A minibinder against a Cysteiniphilum sulfurtransferase

A cysteine at the head of a short, glycine-rich loop is the landmark of this site. The target is a sulfurtransferase from Cysteiniphilum, possibly a single domain of it, and the binder is a helical protein of 69 residues. Nothing here is measured: structures and effects on binding are all computed.

Target sequence: MVGLPQWLNDKLPTTISYITATTEYFTATLTNGCFCDKEHILNNLDSKSAIVFDARSPARFSAQEPEARDNLNSGHIPQSINMHYASVLDQGCFKSKETLAAMFATYAPNLQQPLIFTCGSGVTACILAAAAKIVGYRNISVYDGSWSEWGNKKLQLPFCQQNHILCDASPK

Starting binder: GVSPEFRRIILSAIAAMGKKFGRKNKEMYEEIKDKVKELLNKSDDYTDEEVAEKVEDIVERVIEKYKNN

A model of the two together, with the target as the first chain:
């Protein structure tokens, strides 16, 4: 577990063991939570079986900050919820399990609720996925294509923007 | 500057993604890892949030490079 609460840091093993345990925790989270592809996301738009969290900044999520690359649309996957990855951290450590649980419970009070995490490239989505694992969610996936794939104009996938009245943008 | 804990989180996430995608994307993730390490070594003036934004940009640009090759 990367970024354990501060009081737990005093009980962690040596620096080498801590680094190894952190890497194994991220690896176990990604392996056990699975990755999903764009077809899974497409199917989820209809089924609504999973809640999709977007770890990007609110500015990129809402298209207030345009994507720098011309081949990408600006915006977010429809129905997704913006939870900036930094909101689960305090000074580089994960927030307490109690705080994280309260944050996720707003959207997913049942630990059996399937959660999918996305971002720009997959990296910060892994941070959110680890936070959800700390809380105890049982069904965690990362969309590793993330916005770099979903936003690709050639794929013509559905997306939302915030232009004043947007389909599912909600400030936190 | 970047906290030691956040540095570990970022590098661990990249390593885990590299292990997951292994042989087909190994060169891509090694380039990402190298560029992120270079950024982290030059990050004295950046906050954790500024570094995370730069890391995401690095990853996005490298992925695009390898998709187009």
């Amino acid at each position: 577990m990367v970024g354990l609460p501060q009081w737990l840091n005093d009980k962690l093993p040596t620096t080498i063991s801590y680094i190894t345990a952190t890497t194994e925790y991220f690896t176990a989270t990604l392996t056990n939570g699975c990755f999903c592809d764009k077809e899974h996301i497409l199917n989820n738009l209809d089924s609504k079986s999973a809640i999709v969290f977007d770890a990007r900044s609110p500015a990129r999520f809402s298209a207030q900050e345009p994507e720098a690359r011309d081949n990408l649309n600006s915006g977010h996957i429809p129905q997704s919820i913006n939870m900036h990855y930094a909101s689960v951290l305090d000074q580089g450590c994960f927030k307490s399990k109690e705080t994280l649980a309260a944050m996720f419970a707003t959207y997913a009070p049942n630990l059996q609720q399937p959660l999918i995490f996305t971002c720009g490239s997959g990296v910060t989505a892994c941070i959110l996925a680890a936070a959800a694992k700390i809380v105890g969610y049982r069904n965690i996936s990362v969309y590793d294509g993330s916005w770099s794939e979903w936003g690709n104009k050639k794929l013509q996938l559905p997306f939302c923007q915030q232009n004043h009245i947007l389909c599912d943008a909600s400030p936190k | 500057g970047v906290s030691p804990e956040f540095r570990r989180i970022i590098l661990s996430a990249i390593a885990a993604m590299g292990k997951k995608f292994g042989r087909k994307n190994k060169e891509m993730y090694e380039e990402i890892k190298d560029k992120v390490k270079e950024l982290l070594n030059k990050s004295d003036d950046y906050t954790d949030e500024e570094v995370a934004e730069k890391v995401e940009d690095i990853v996005e640009r490298v992925i695009e490079k390898y998709k187009n090759n």

The binder's first and third helices flank the target loop that follows Cys119. Each variant is built on the best design so far, the working design, and compared with it. All changes are in the binder.

Valine in place of Ile9, with serine in place of Glu56, gives a large loss of predicted affinity. Valine keeps isoleucine's contacts with target Phe26 and Ile127. Serine gives up glutamate's salt bridge to target Arg60 and hydrogen bonds to Gly120 and Thr124, making it the likelier cause. The starting design stays.

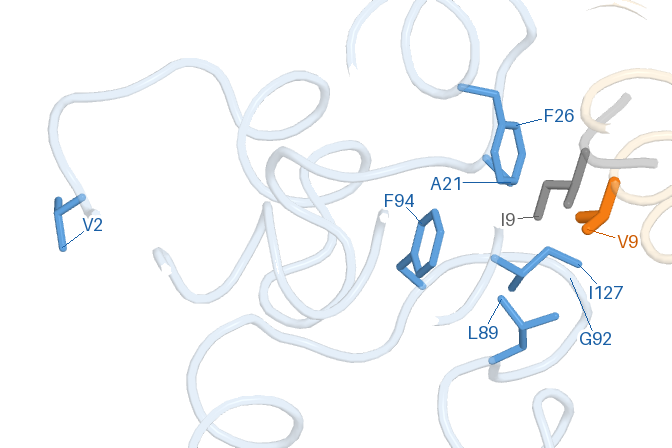
Valine in place of Ile9 near target Phe26 and Ile127, with the old side chain gray, the new one orange and target residues blue. Each close-up shows one of several predicted models, with close polar atoms joined by dashes; only those that persist from model to model count as bonds in the text.

Leucine in place of Glu5, valine in place of Ile10, tyrosine in place of Glu49 and methionine in place of Arg61 mark a large predicted regression. Leucine trades target Gly92 for Ile19 and tyrosine reaches His84, while binder Ser12 loses its hydrogen bond to target Thr23. No single culprit emerges, and all are dropped.

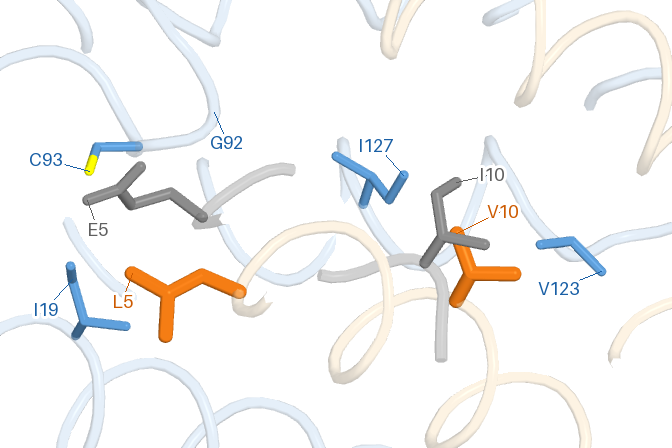
Leucine in place of Glu5 and valine in place of Ile10, near target Ile19, Cys93 and Ile127.

For valine in place of Ala13 and leucine in place of Glu64, the predicted call is no difference. Valine adds target Val123 and Cys126, while leucine forfeits a salt bridge to Arg69 and a hydrogen bond to Asn71. The effects may cancel, and neither change is kept.

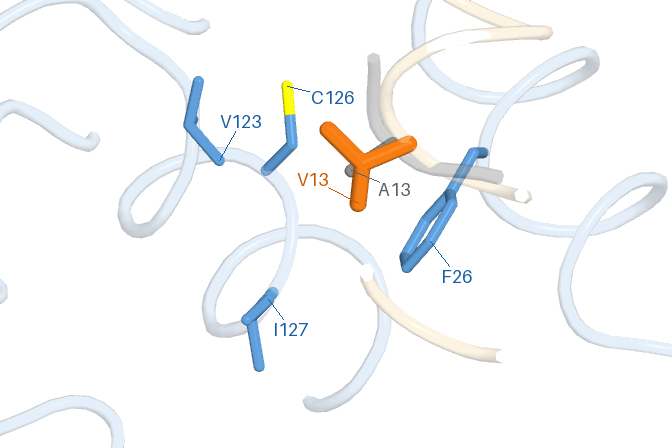
Valine in place of Ala13, near target Phe26, Val123 and Cys126.

With tryptophan in place of Ser12 and glutamine in place of Lys19, predicted binding gets better. Serine's hydrogen bond to target Thr23 gives way to a broad ring against Phe26, Leu30, Cys126 and Ala130, while glutamine only skims the surface. The binder shifts, and its Lys20 pairs with target Asp144. Either burial or repositioning could be helping. This becomes the working design.

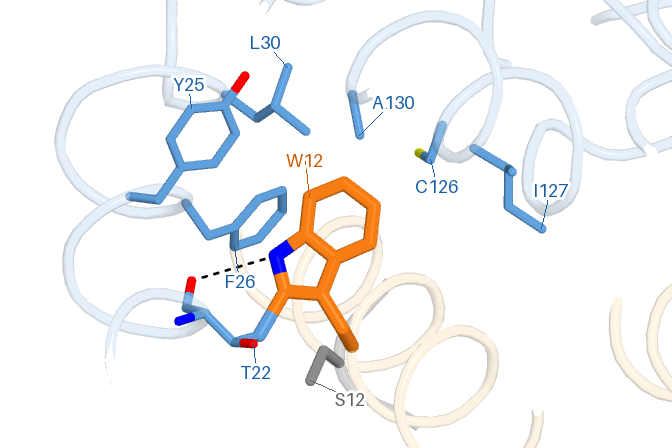
Tryptophan in place of Ser12, among target Phe26, Leu30, Cys126 and Ala130.

Leucine in place of Ile9 and valine in place of Ala16 bring a gain in predicted affinity. As the binder shifts again, leucine keeps target Phe94 and exchanges Ile127 for Leu89. Valine settles against target Leu30, Phe35 and Cys126, which alanine only grazed, plausibly filling a hydrophobic gap. Both carry forward.

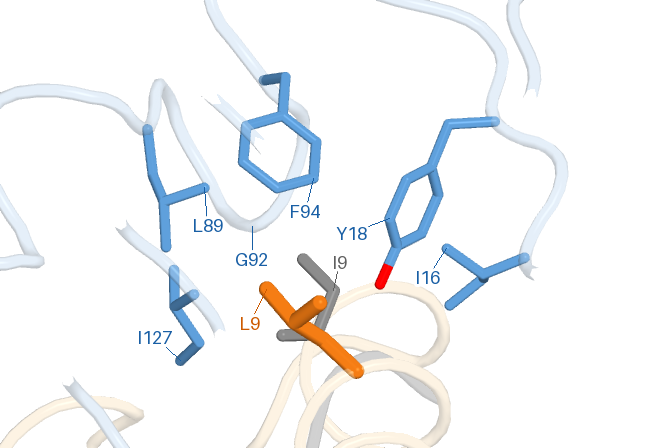
Leucine in place of Ile9, near target Leu89, Phe94 and Ile127.

Valine in place of Ala13, histidine in place of Val16, phenylalanine in place of Met17 and glutamate in place of Arg61 amount to a large predicted step back. Histidine loses valine's hydrophobic contacts, phenylalanine loses target Val123, and the displaced binder's Trp12 leaves target Leu30 and Cys126. The new rings may fit poorly here. None is kept.

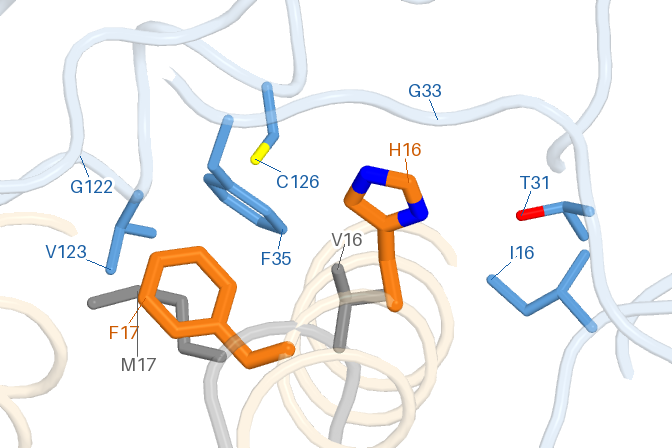
Histidine in place of Val16 and phenylalanine in place of Met17, near target Phe35, Val123 and Cys126.

For aspartate in place of Ser3, tyrosine in place of Phe6, alanine in place of Leu9 and serine in place of Glu49, the predicted call is far worse. No reliable binding position emerges, so the new contacts are unknown. Phe6 and Leu9 both lay against target Leu89, and adding a hydroxyl while removing bulk may spoil that hydrophobic fit. The working design stands.

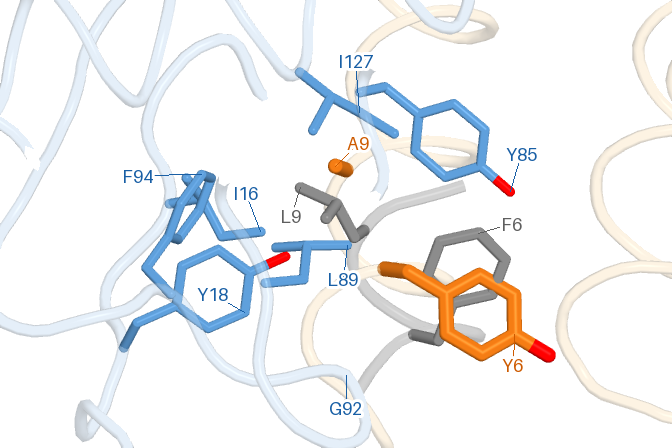
Tyrosine in place of Phe6 and alanine in place of Leu9, overlaid on the earlier design's pose near target Tyr85, Leu89 and Phe94.

When it comes to serine in place of Lys20 and glutamate in place of Lys67, predicted binding improves. Serine keeps lysine's contact with target Phe35 and adds a hydrogen bond to Asp144, while binder Met17 gains target Phe35 and Cys126. Position 67 makes no lasting contact either way, so a closer fit around serine is the likelier explanation. Both are kept.

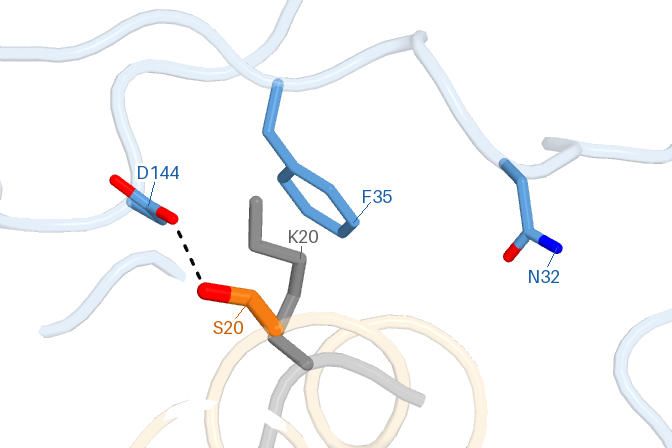
Serine in place of Lys20, near target Phe35 and Asp144.

Isoleucine in place of Arg23 and glutamine in place of Glu56 lower predicted affinity. Isoleucine loses arginine's hydrogen bond to target Asn32. Glutamate was hydrogen-bonded to target Ser121 and Thr124, backbone included, whereas glutamine bonds only to the Gly120 backbone. This cluster of donors probably prefers a charged acceptor. Both are dropped.

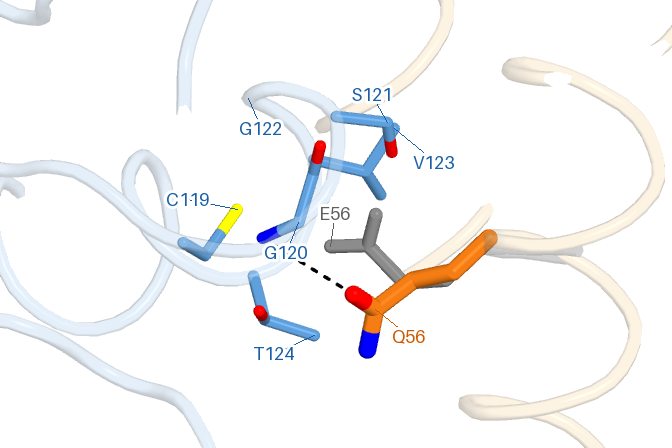
Glutamine in place of Glu56, beside target Gly120, Ser121 and Thr124.

Threonine in place of Ser3, glutamine in place of Arg8, alanine in place of Tyr29 and leucine in place of Val62 are a predicted improvement on the working design. None of the new side chains holds the target firmly, and arginine's contact with target Trp7 disappears. Elsewhere, binder Val16, Val59 and Ile63 gain target Phe35, Val123 and Ser148, respectively, so the benefit may be indirect. All carry forward.

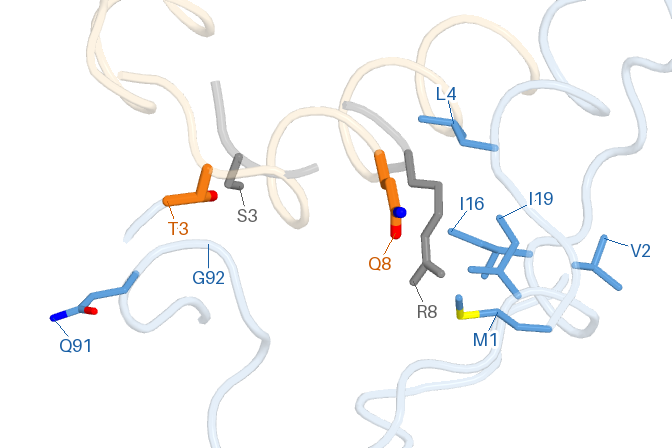
Glutamine in place of Arg8 and threonine in place of Ser3, with target Leu4, Ile19, Gln91 and Gly92.

Lysine in place of Arg7 and methionine in place of Glu60 draw a predicted call of no difference. Position 7 stays off the target. Methionine retains target Gly120 but loses both attraction to Arg60 and repulsion from Glu67, perhaps an even trade. Neither is adopted.

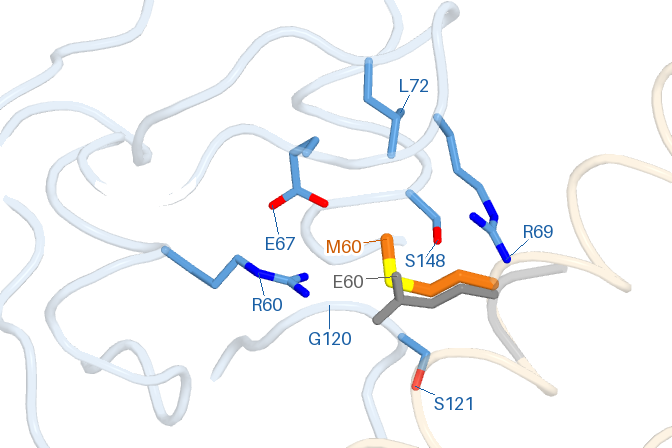
Methionine in place of Glu60, near target Arg60, Glu67 and Gly120.

With isoleucine in place of Glu5 and lysine in place of Glu60, predicted binding gets worse. Isoleucine keeps target Gly92 and Cys93. Lysine pairs with target Glu67 but sits near the positive Arg60, and the binder shifts, loosening its Glu56 from target Thr124. The reversed charge may be responsible, though it is not tested alone. Both are dropped.

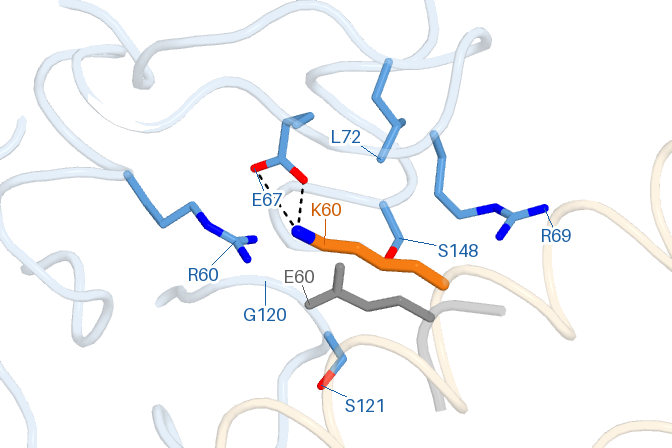
Lysine in place of Glu60, near target Arg60, Glu67 and Leu72.

Histidine in place of Thr3 and asparagine in place of Arg23 leave predicted affinity level. Histidine rests against target Gln91, which threonine only brushed, and asparagine loses arginine's faint contact with Asn32 and Phe35. Both positions seem peripheral, and the working design stays.

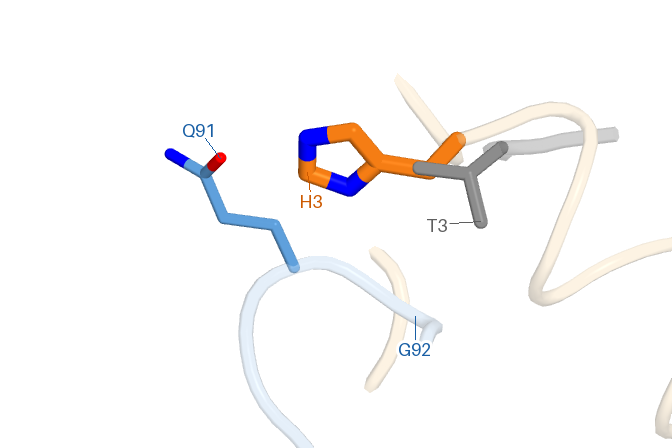
Histidine in place of Thr3, beside target Gln91 and Gly92.

Tyrosine in place of Ala15, leucine in place of Val16, arginine in place of Ser20 and aspartate in place of Glu64 make a predicted regression. Tyrosine moves from target Trp7 and Leu12 to Leu4 and Pro5, and leucine loses Thr14 and Phe35. Arginine forms a salt bridge to target Asp144, while aspartate loses the one to Arg69. Extra bulk on the first helix may explain the accompanying shift of the binder. None is kept.

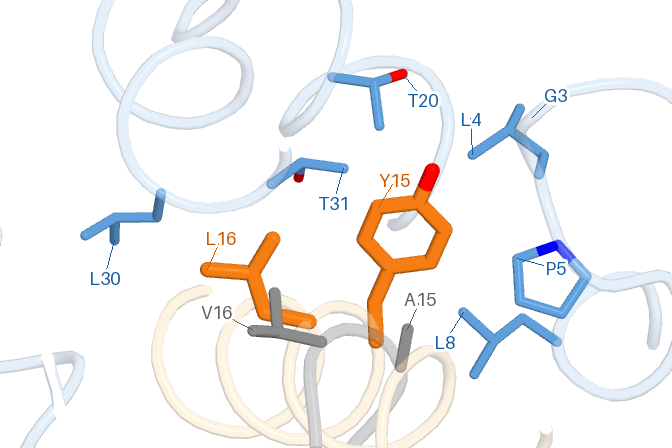
Leucine in place of Val16 and tyrosine in place of Ala15, near target Leu4, Pro5 and Leu30.

For alanine in place of Trp12 and arginine in place of Gln19, the predicted call is about the same. Alanine meets target Phe26 but surrenders Ile16, Leu30, Cys126 and Ala130. Arginine, unlike the loosely placed glutamine, hydrogen-bonds to the target's Thr31 backbone and leans on Phe35. Either it compensates, or tryptophan matters less than its contacts suggest. Neither is adopted.

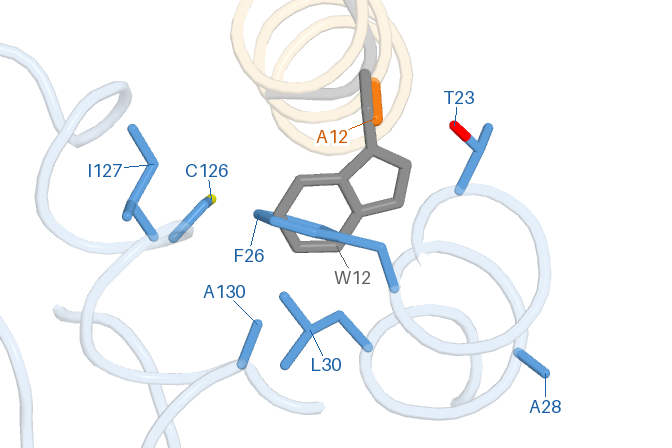
Alanine in place of Trp12, near target Phe26, Leu30 and Cys126.

The best design overall is the one completed by the changes at positions 3, 8, 29 and 62. Its modelled interface is confident, and it is predicted to bind far better than the start.

Final binder: GVTPEFRQLILWAIAVMGQSFGRKNKEMAEEIKDKVKELLNKSDDYTDEEVAEKVEDIVERLIEKYENN

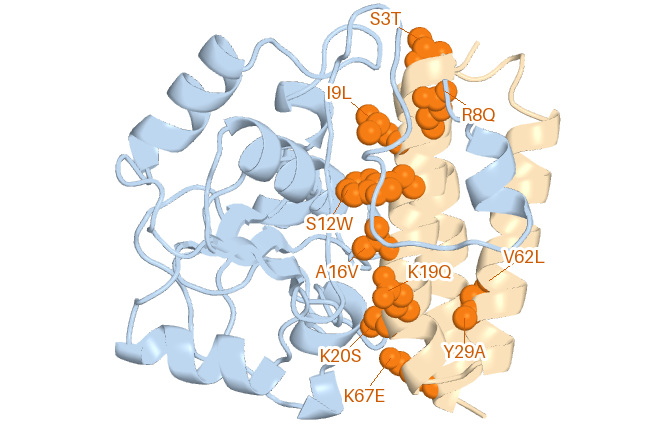
The final complex, with the target pale blue, the binder pale orange and side chains that differ from the start as orange spheres.

The predictions favor a hydrophobic face on the binder's first helix: Phe6 and Leu9 against target Leu89, compact Val16 against Leu30 and Phe35, and flexible Met17 over Val123 and Cys126. Binder Trp12 fits alongside but may be replaceable, and small, polar Ser20 suits target Asp144. On the third helix, they favor Glu56 hydrogen-bonded to target Ser121 and Thr124, while position 60 tolerates glutamate or methionine.

They weigh against replacing Glu56, shrinking position 9, enlarging positions 15 to 17, or placing lysine at 60. Because every variant combines changes, each of these preferences remains an inference.